The nanobody covers a patch of 1,4-dihydroxy-2-naphthoyl-CoA hydrolase from Pseudomonadota made up of the N-terminal strand, a neighbouring strand and parts of two helices. This surface offers backbone hydrogen-bonding groups and a mix of nonpolar and charged side chains. All structures and binding effects described here are computed, and none is measured.

Target sequence: MQTNHTFRLQHKIHFSRCDPAGIIFYPQYFILFNDLVESWIDAILPGGYQGLIGERRVGMPTVHIESEFRAISRFGEQVWLELEVARLGNRSITLAWRCVGMDDVVRMSAVQTIVTTSLETHTSIAIPEDLRAALERAAPASG

Starting nanobody: DVQLVESGGGLVQPGGSLRLSCAASGRTSSIKVMGWFRQAPGKEREFIGAIILSGRALYYAVSEKGRFTISRDNSKNTLYLQMNSLRPEDTAVYYCAAVRSKIILDFIDGPDYWGQGTLVTVSS

Structure prediction before any mutation:
């Protein structure tokens, strides 16, 4: 059984992402996690995120997100942004995201499902084989 | 002609901590990912975690549950593994490893360079 792997980056909560009270403005989490996904694809696929979307014309639109906001993150704090593959379908990828404080408190979490598409036809496609192979090495065994 | 040398292993009691070091020498500019594996007696070698040197991104096996932390001294070409709350099942030979590819999954499949390993024994 393949062990689930966590990709994580340490991130400083910058002033520009916060509301006037010095607390992260919630939509900014989704931008941070999208940047994390890009960094992750860059680390697992030779052509990276730009190659996948820009050159190969494979889109990854989001079709579902569920999220929970459990605790605040303040201007100047260091946090961990974490990502794991939760599930692989034939044409879909389910990702789990977490923002975790240095105190090990989960501040925000989300589960996102994306579908692989052709940007030429705008229809769903099977996950490209090289991407699937990379994701399978990072994903839990099925069941 | 990259050499990796681990140090810091030894005997420690359950609940204790150890910090392993891995010094890299030789043509180290070609290395893009460094990390740690371990092999317990009678078990297959298992991935612990790795760092992508250019971006400081970390990739851990989930089973470590935050007890192990990888860090790097930029000025000394040294990688560290901080191990806390050690348990008898952490007894293993710990290996430092490196790969020239920036793809972290290439590291997990087969590093280009290995250290000789350092033994950690967790026992009362």
């Amino acid at each position: 059984m393949q062990t689930n792997h966590t990709f994580r980056l340490q991130h400083k909560i910058h002033f520009s992402r916060c509301d006037p009270a010095g607390i992260i403005f919630y939509p900014q989490y989704f931008i941070l996690f999208n940047d994390l996904v890009e960094s992750w694809i860059d680390a697992i696929l030779p052509g990276g995120y730009q190659g996948l979307i820009g050159e190969r014309r494979v889109g990854m639109p989001t079709v579902h997100i569920e999220s929970e906001f459990r605790a605040i993150s303040r201007f100047g704090e260091q946090v961990w942004l974490e990502l794991e593959v939760a599930r692989l379908g034939n044409r879909s990828i389910t990702l789990a995201w977490r923002c975790v404080g240095m105190d090990d408190v989960v501040r925000m979490s989300a589960v996102q499902t994306i579908v692989t598409t052709s940007l030429e036809t705008h229809t769903s496609i099977a996950i490209p084989e090289d991407l699937r192979a990379a994701l399978e090495r990072a994903a839990p065994a099925s069941g | 002609d990259v050499q990796l040398v681990e140090s810091g292993g030894g005997l420690v009691q359950p609940g204790g901590s150890l910090r392993l070091s891995c010094a890299a020498s030789g043509r180290t500019s070609s290395i893009k990912v460094m990390g740690w594996f371990r092999q317990a007696p009678g078990k297959e070698r298992e991935f612990i975690g790795a760092i992508i040197l250019s971006g400081r991104a970390l990739y851990y096996a989930v089973s470590e549950k935050g007890r192990f932390t990888i860090s790097r001294d930029n000025s000394k070409n040294t990688l560290y593994l901080q191990m806390n709350s050690l348990r008898p099942e952490d007894t293993a030979v710990y290996y430092c490893a490196a790969v020239r590819s920036k793809i972290i999954l290439d590291f997990i499949d087969g590093p280009d360079y290995w250290g000789q390993g350092t033994l950690v024994t967790v026992s009362s």

Numbering runs sequentially along each chain rather than following an antibody scheme. At the start, binder Leu58, Tyr60 and Val62, in and just after CDR2, form backbone hydrogen bonds with target Arg8, Thr6 and Asn4. CDR3 lies against the helices, around target Ile44 and Arg137. Each variant is compared with the parent sequence, the best design up to that point.

## Variant 1: I103V+I104L

If I103V+I104L is made, binding is predicted to be much poorer. In the parent sequence, binder Ile103 rests against target Ala43 through Pro46, and the Ile104 backbone hydrogen-bonds to target Ala43. The variant cannot be placed reliably on the target, so its contacts are unknown and neither mutation can be singled out. Both are dropped.

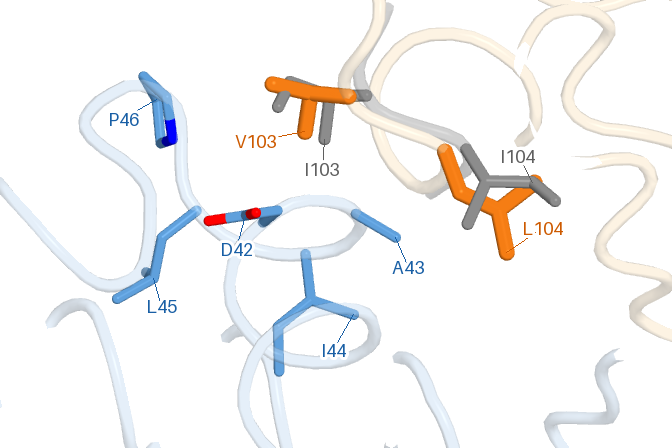
I103V+I104L beside target Asp42 through Pro46, with old side chains in gray, new ones in orange and target residues in blue. Dashes in these pictures mark polar contacts in a single prediction; some don't hold up in repeat predictions, and the text doesn't count them.

## Variant 2: G55N+Y59H

As for G55N+Y59H, the nanobody ends up binding better in the prediction. Binder position 55 only grazes target Leu9, before and after. His59 keeps the tyrosine's hydrogen bond and packing with target His5 but loses target Phe7. These contacts do not explain the gain, and this comparison cannot apportion it. The double mutant becomes the parent sequence.

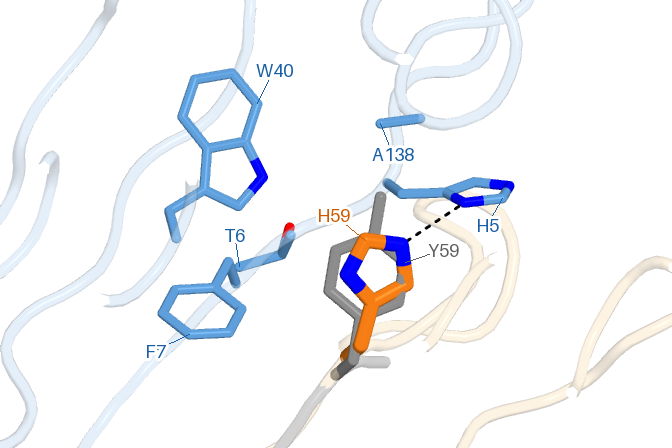
Y59H with target His5, Thr6, Phe7 and Trp40.

## Variant 3: H59Y

Per the model, H59Y probably boosts affinity. The restored tyrosine hydrogen-bonds to target His5 and again reaches target Phe7, suggesting that the larger ring covers the strand better. This variant differs from the start only by G55N, so that mutation is favorable by itself, though its faint contact does not show why. Asn55 and Tyr59 carry forward.

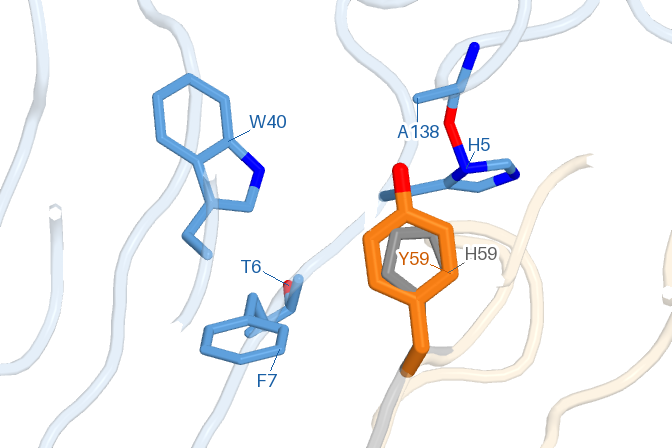
H59Y with target His5, Thr6, Phe7 and Trp40.

## Variant 4: Y59R

With Y59R, binding is expected to be far poorer. Binder Tyr59 lies against the rings of target His5 and Phe7, whereas the arginine variant yields no dependable arrangement of the complex. A flexible, charged side chain is plausibly a poor substitute among these aromatic neighbours. Tyr59 stays.

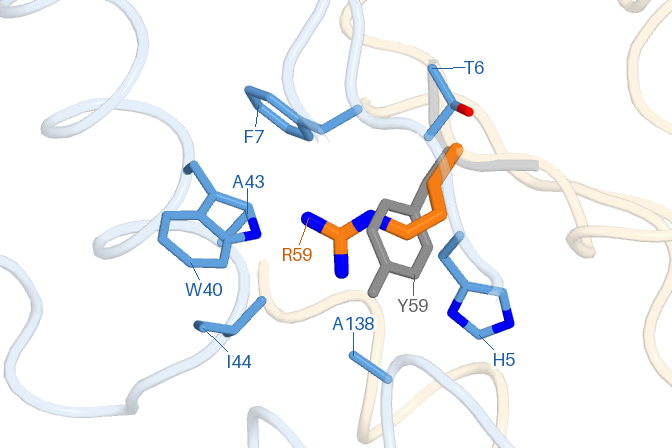
Y59R laid onto the parent's pose, near target His5, Phe7, Trp40 and Ile44.

## Variant 5: L58N

As for L58N, modelled binding ends up worse. Binder Asn58 retains the backbone hydrogen bond to target Arg8 but gives up leucine's packing against target Arg8 and Trp80. Losing that nonpolar cover probably costs more than is recovered elsewhere, where binder Leu105 picks up contact with target Ile44. The parent sequence is unchanged.

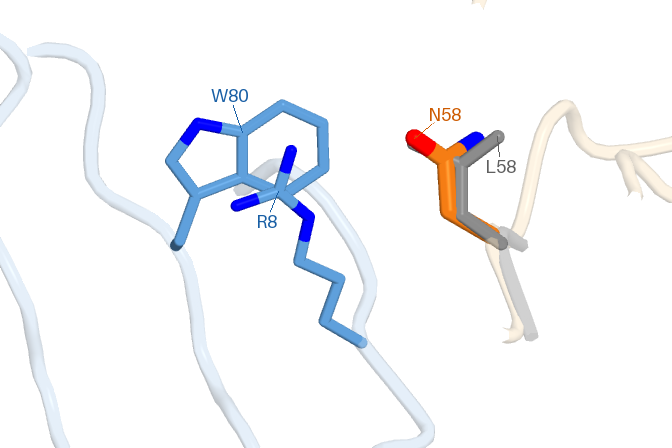
L58N beside target Arg8 and Trp80.

## Variant 6: Y59S+D109W

The model suggests that Y59S+D109W lowers affinity. Binder Ser59 only brushes target His5, Thr6 and Phe7, without the tyrosine's hydrogen bond or packing. In CDR3, Trp109 leans on target Arg137 and Pro140 but cannot form the aspartate's salt bridge to that arginine. Either loss could account for the result, and neither mutation is kept.

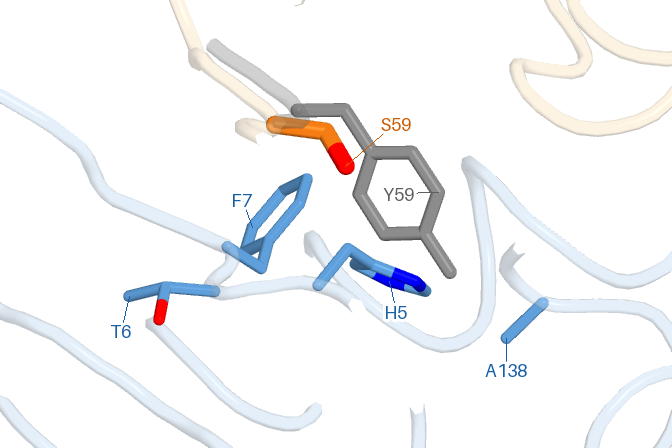
Y59S with target His5, Thr6 and Phe7.

## Variant 7: A57S+Y59S

If A57S+Y59S is made, predicted binding is much poorer. Binder Ser57 keeps the alanine's contact with target Phe7 but loses Leu9. Ser59 hydrogen-bonds to target His5 without the ring's packing against His5 and Phe7. Although binder Ile52 gains contact with target Ala43, the two serines probably leave too little nonpolar surface against the strand. The pair is discarded.

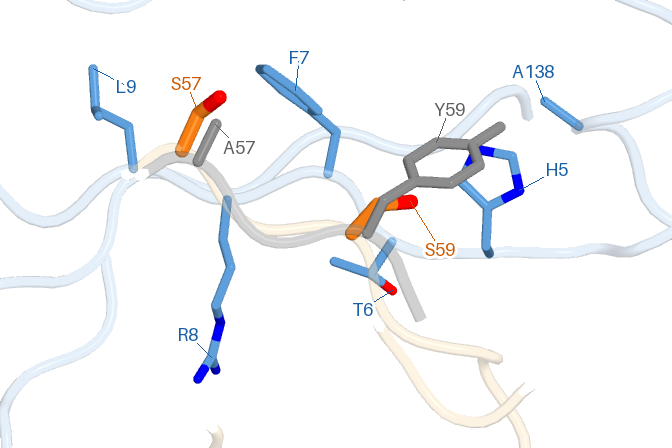
A57S+Y59S along target His5 through Leu9.

## Variant 8: I52T

As for I52T, the nanobody is computed to bind worse. Binder Ile52 lightly touches target Phe7 and Ala43, while the shorter, more polar threonine holds no lasting contact. New interactions elsewhere, a salt bridge from binder Lys65 to target Glu82 and binder Leu105 against target Ile44, do not compensate. Even marginal nonpolar contact may matter here, and Ile52 stays.

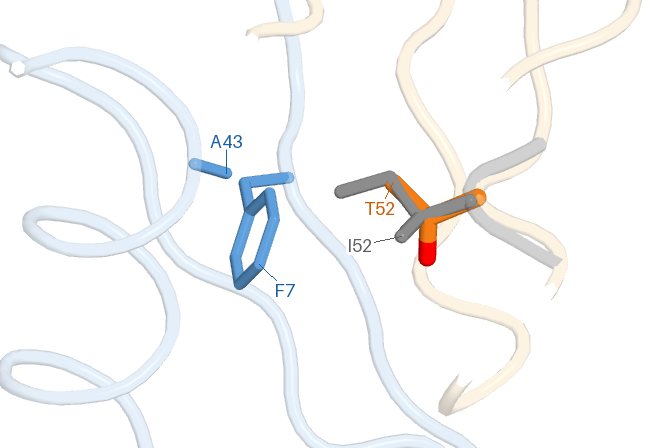
I52T near target Phe7 and Ala43.

## Variant 9: N55I+A57W

Per the model, N55I+A57W probably lowers affinity sharply. In the parent sequence, binder Asn55 skims target Leu9 and Ala57 sits against target Phe7. No trustworthy pose emerges for the variant. Tryptophan may be too bulky for the alanine's place, but its effect cannot be separated from that of losing Asn55. Neither is retained.

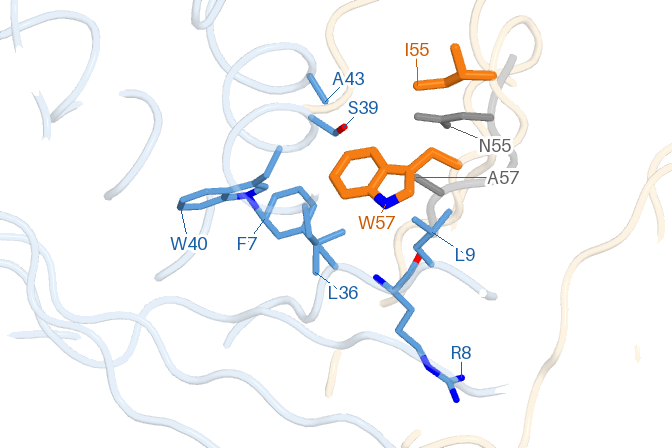
N55I+A57W with target Phe7, Leu9, Leu36 and Trp40.

## Variant 10: L105H+G110N

If L105H+G110N is made, binding is expected to be better. Binder Leu105 contacts target Ala134 and Arg137 in the parent sequence, and His105 keeps both while also reaching target Ile44. Binder position 110 has no persistent target contact with either residue. The histidine ring may span the two helices well, though Asn110 could contribute through loop shape. Both enter the parent sequence.

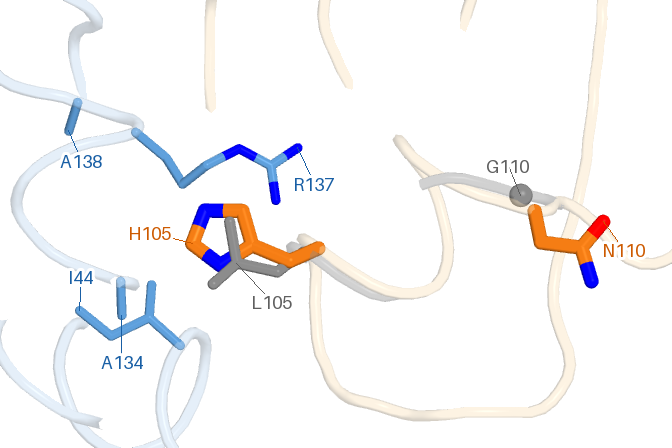
L105H+G110N with target Ile44, Ala134 and Arg137.

## Variant 11: I52Y+I108D

As for I52Y+I108D, predicted binding ends up far worse. Both binder isoleucines make only glancing contacts, Ile52 with target Phe7 and Ala43, and Ile108 with target Arg137. The variant's placement is too uncertain to read contacts from. Crowding by the tyrosine and disturbance of CDR3 by the new charge are both possible. The isoleucines stay.

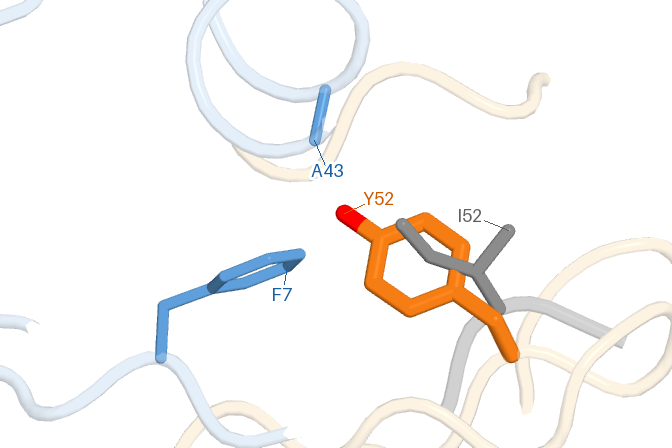
I52Y near target Phe7 and Ala43.

## Variant 12: K102W+H105Q

According to the model, K102W+H105Q probably lowers affinity a great deal. Binder Trp102 meets target Asp42, where lysine only grazed Ala43. Gln105 keeps target Arg137 but loses Ile44 and Ala134, and binder Ile103 also loses target Ile44. A looser fit of CDR3 on the helices is a plausible cause, attributable to either mutation or both. The pair is dropped.

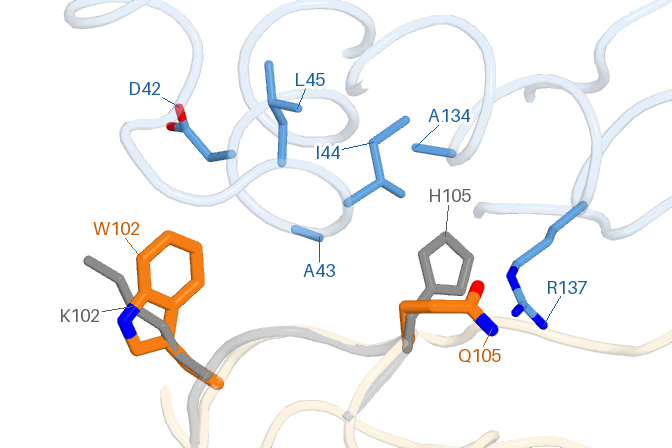
K102W+H105Q with target Asp42, Ile44, Ala134 and Arg137.

## Variant 13: A57E

If A57E is made, computed binding is far poorer. The methyl group of binder Ala57 rests on target Phe7, and the glutamate variant has no well-defined pose. A longer, charged side chain probably fits badly in this close, nonpolar spot. That agrees with the serine and tryptophan variants, although each of those carries a second mutation. Ala57 stays.

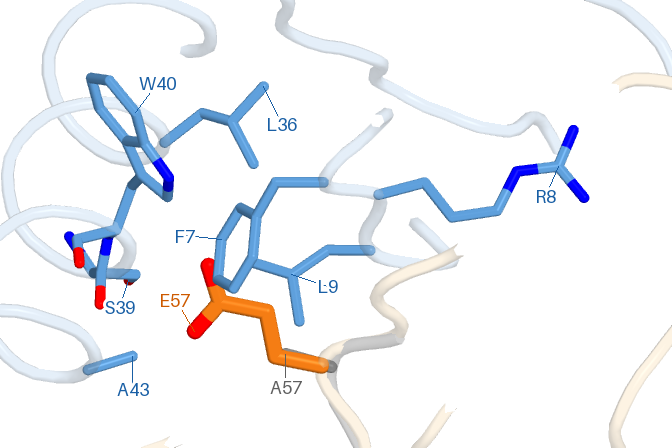
A57E laid onto the parent's pose, near target Phe7, Leu9, Leu36 and Trp40.

## Variant 14: I103M

As for I103M, the nanobody is predicted to bind about as well as before. Binder Ile103 contacts target Ile44 and Pro46, while methionine keeps Pro46 and exchanges Ile44 for Ala43 and Leu45. This looks like an even trade of nonpolar contacts at the end of the helix. The parent sequence keeps Ile103.

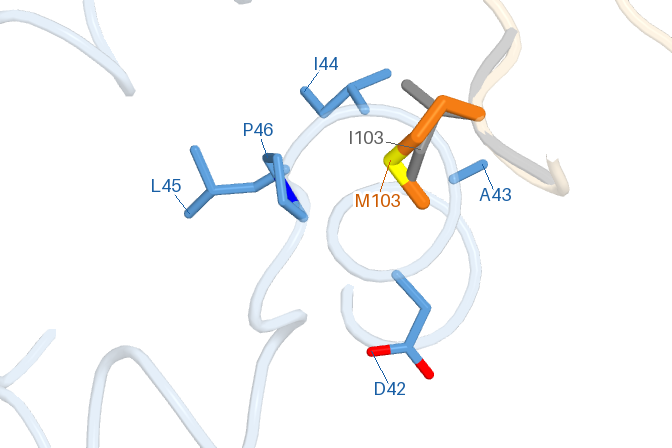
I103M beside target Asp42 through Pro46.

## Variant 15: I103V+D109E

Per the model, I103V+D109E probably lowers affinity. Binder Val103 still meets target Ile44 and Pro46 and adds Leu45, and Glu109 preserves the salt bridge to target Arg137. The contacts therefore do not explain the decline. Both variants containing I103V fare poorly, but neither isolates it. The parent sequence stands.

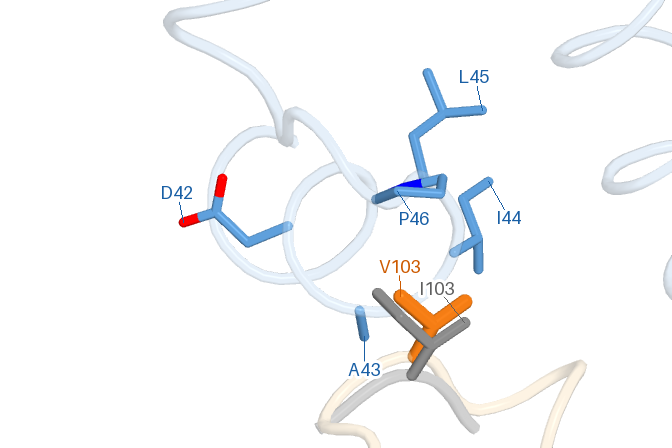
I103V beside target Asp42 through Pro46.

## Variant 16: L58T

With L58T, binding is expected to be comparable. Binder Thr58 keeps the backbone hydrogen bond to target Arg8 and loses the packing against Arg8 and Trp80, while binder Lys65 gains a salt bridge to target Glu84. Asparagine loses the same packing and fares worse, so threonine may compensate through this bridge or its preference for strand conformations. Leu58 is retained.

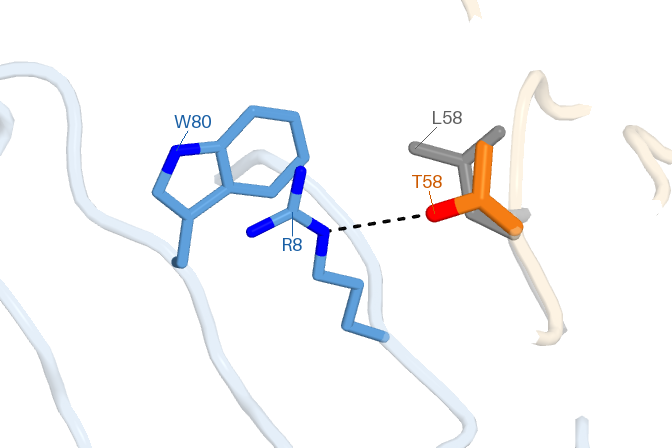
L58T beside target Arg8 and Trp80.

## Variant 17: Y59F

As for Y59F, modelled binding ends up better. In this parent sequence, binder Tyr59 lies against target His5 and Phe7 without a hydrogen bond. Phe59 keeps both contacts and adds target Trp40, Ala43 and Ile44, while binder Ile104 also gains contact with Ile44. Removing the hydroxyl apparently lets the ring settle into the nonpolar space between strand and helix. Phe59 carries forward.

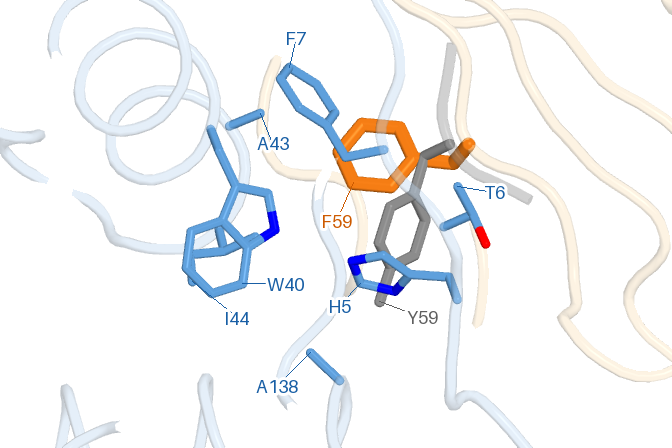
Y59F among target His5, Phe7, Trp40, Ala43 and Ile44.

## Variant 18: R56G+F59Y

The model suggests that R56G+F59Y lowers affinity. Binder position 56 only skims target Leu9 with either residue. Tyr59 forms a hydrogen bond to target His5 but loses Trp40, Ala43 and Ile44, and binder Ile104 shifts its packing from target Ile44 to Ala43. This fits ring burial being worth more than the hydrogen bond, though R56G may also contribute. Neither is kept.

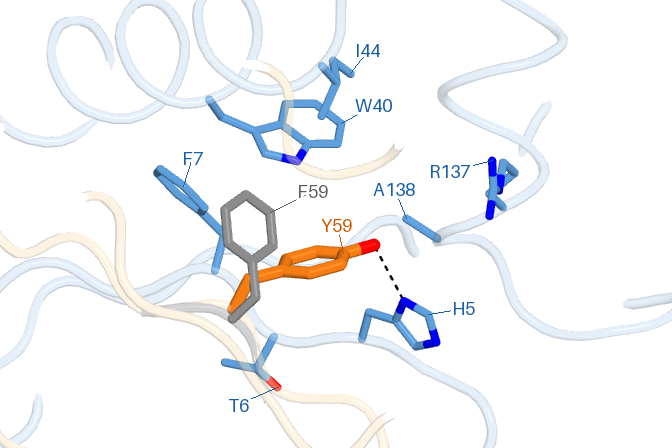
F59Y with target His5, Phe7, Trp40 and Ile44.

## Final design and target preferences

The best design overall is variant 17, which carries G55N+Y59F+L105H+G110N relative to the start. It is predicted to bind far better than the starting nanobody, and its interface is modelled with confidence.

Final nanobody: DVQLVESGGGLVQPGGSLRLSCAASGRTSSIKVMGWFRQAPGKEREFIGAIILSNRALFYAVSEKGRFTISRDNSKNTLYLQMNSLRPEDTAVYYCAAVRSKIIHDFIDNPDYWGQGTLVTVSS

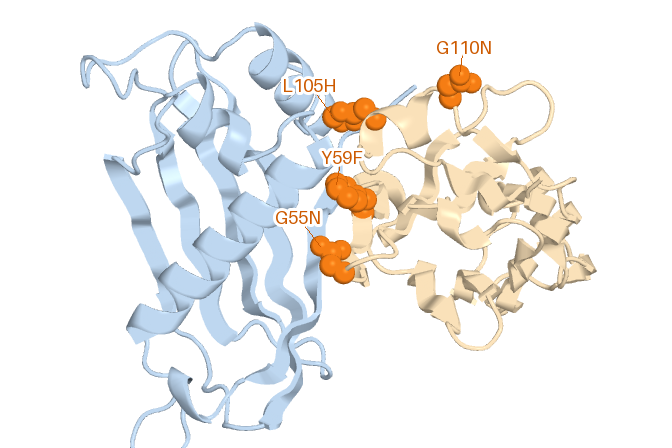
The whole final complex, with the target in pale blue, the binder in pale orange and side chains that differ from the start as orange spheres.

The predictions favor a binder that pairs with the target's N-terminal strand, through backbone hydrogen bonds from binder positions 58, 60 and 62, and fills the nonpolar space beside it. At binder position 59, phenylalanine does best, reaching from target His5 and Phe7 to Trp40, Ala43 and Ile44, followed by tyrosine and then histidine. Position 57 favors a small, nonpolar alanine, position 52 isoleucine, and position 58 leucine or threonine. Asparagine is preferred to glycine at 55, for reasons the contacts leave open.

On the helices, the favored CDR3 has isoleucine or methionine at 103 against target Pro46, a backbone hydrogen bond from Ile104 to target Ala43, and a salt bridge from Asp109 to target Arg137. Binder His105 spans target Ile44, Ala134 and Arg137, though its benefit is seen only together with Asn110.

The predictions argue against glutamate at binder position 57, arginine at 59, asparagine at 58 and threonine at 52. On the less direct evidence of paired mutations, they also disfavor serine at 59, bulky rings at 52 or 57, valine at 103, and CDR3 changes that give up contact with target Ile44.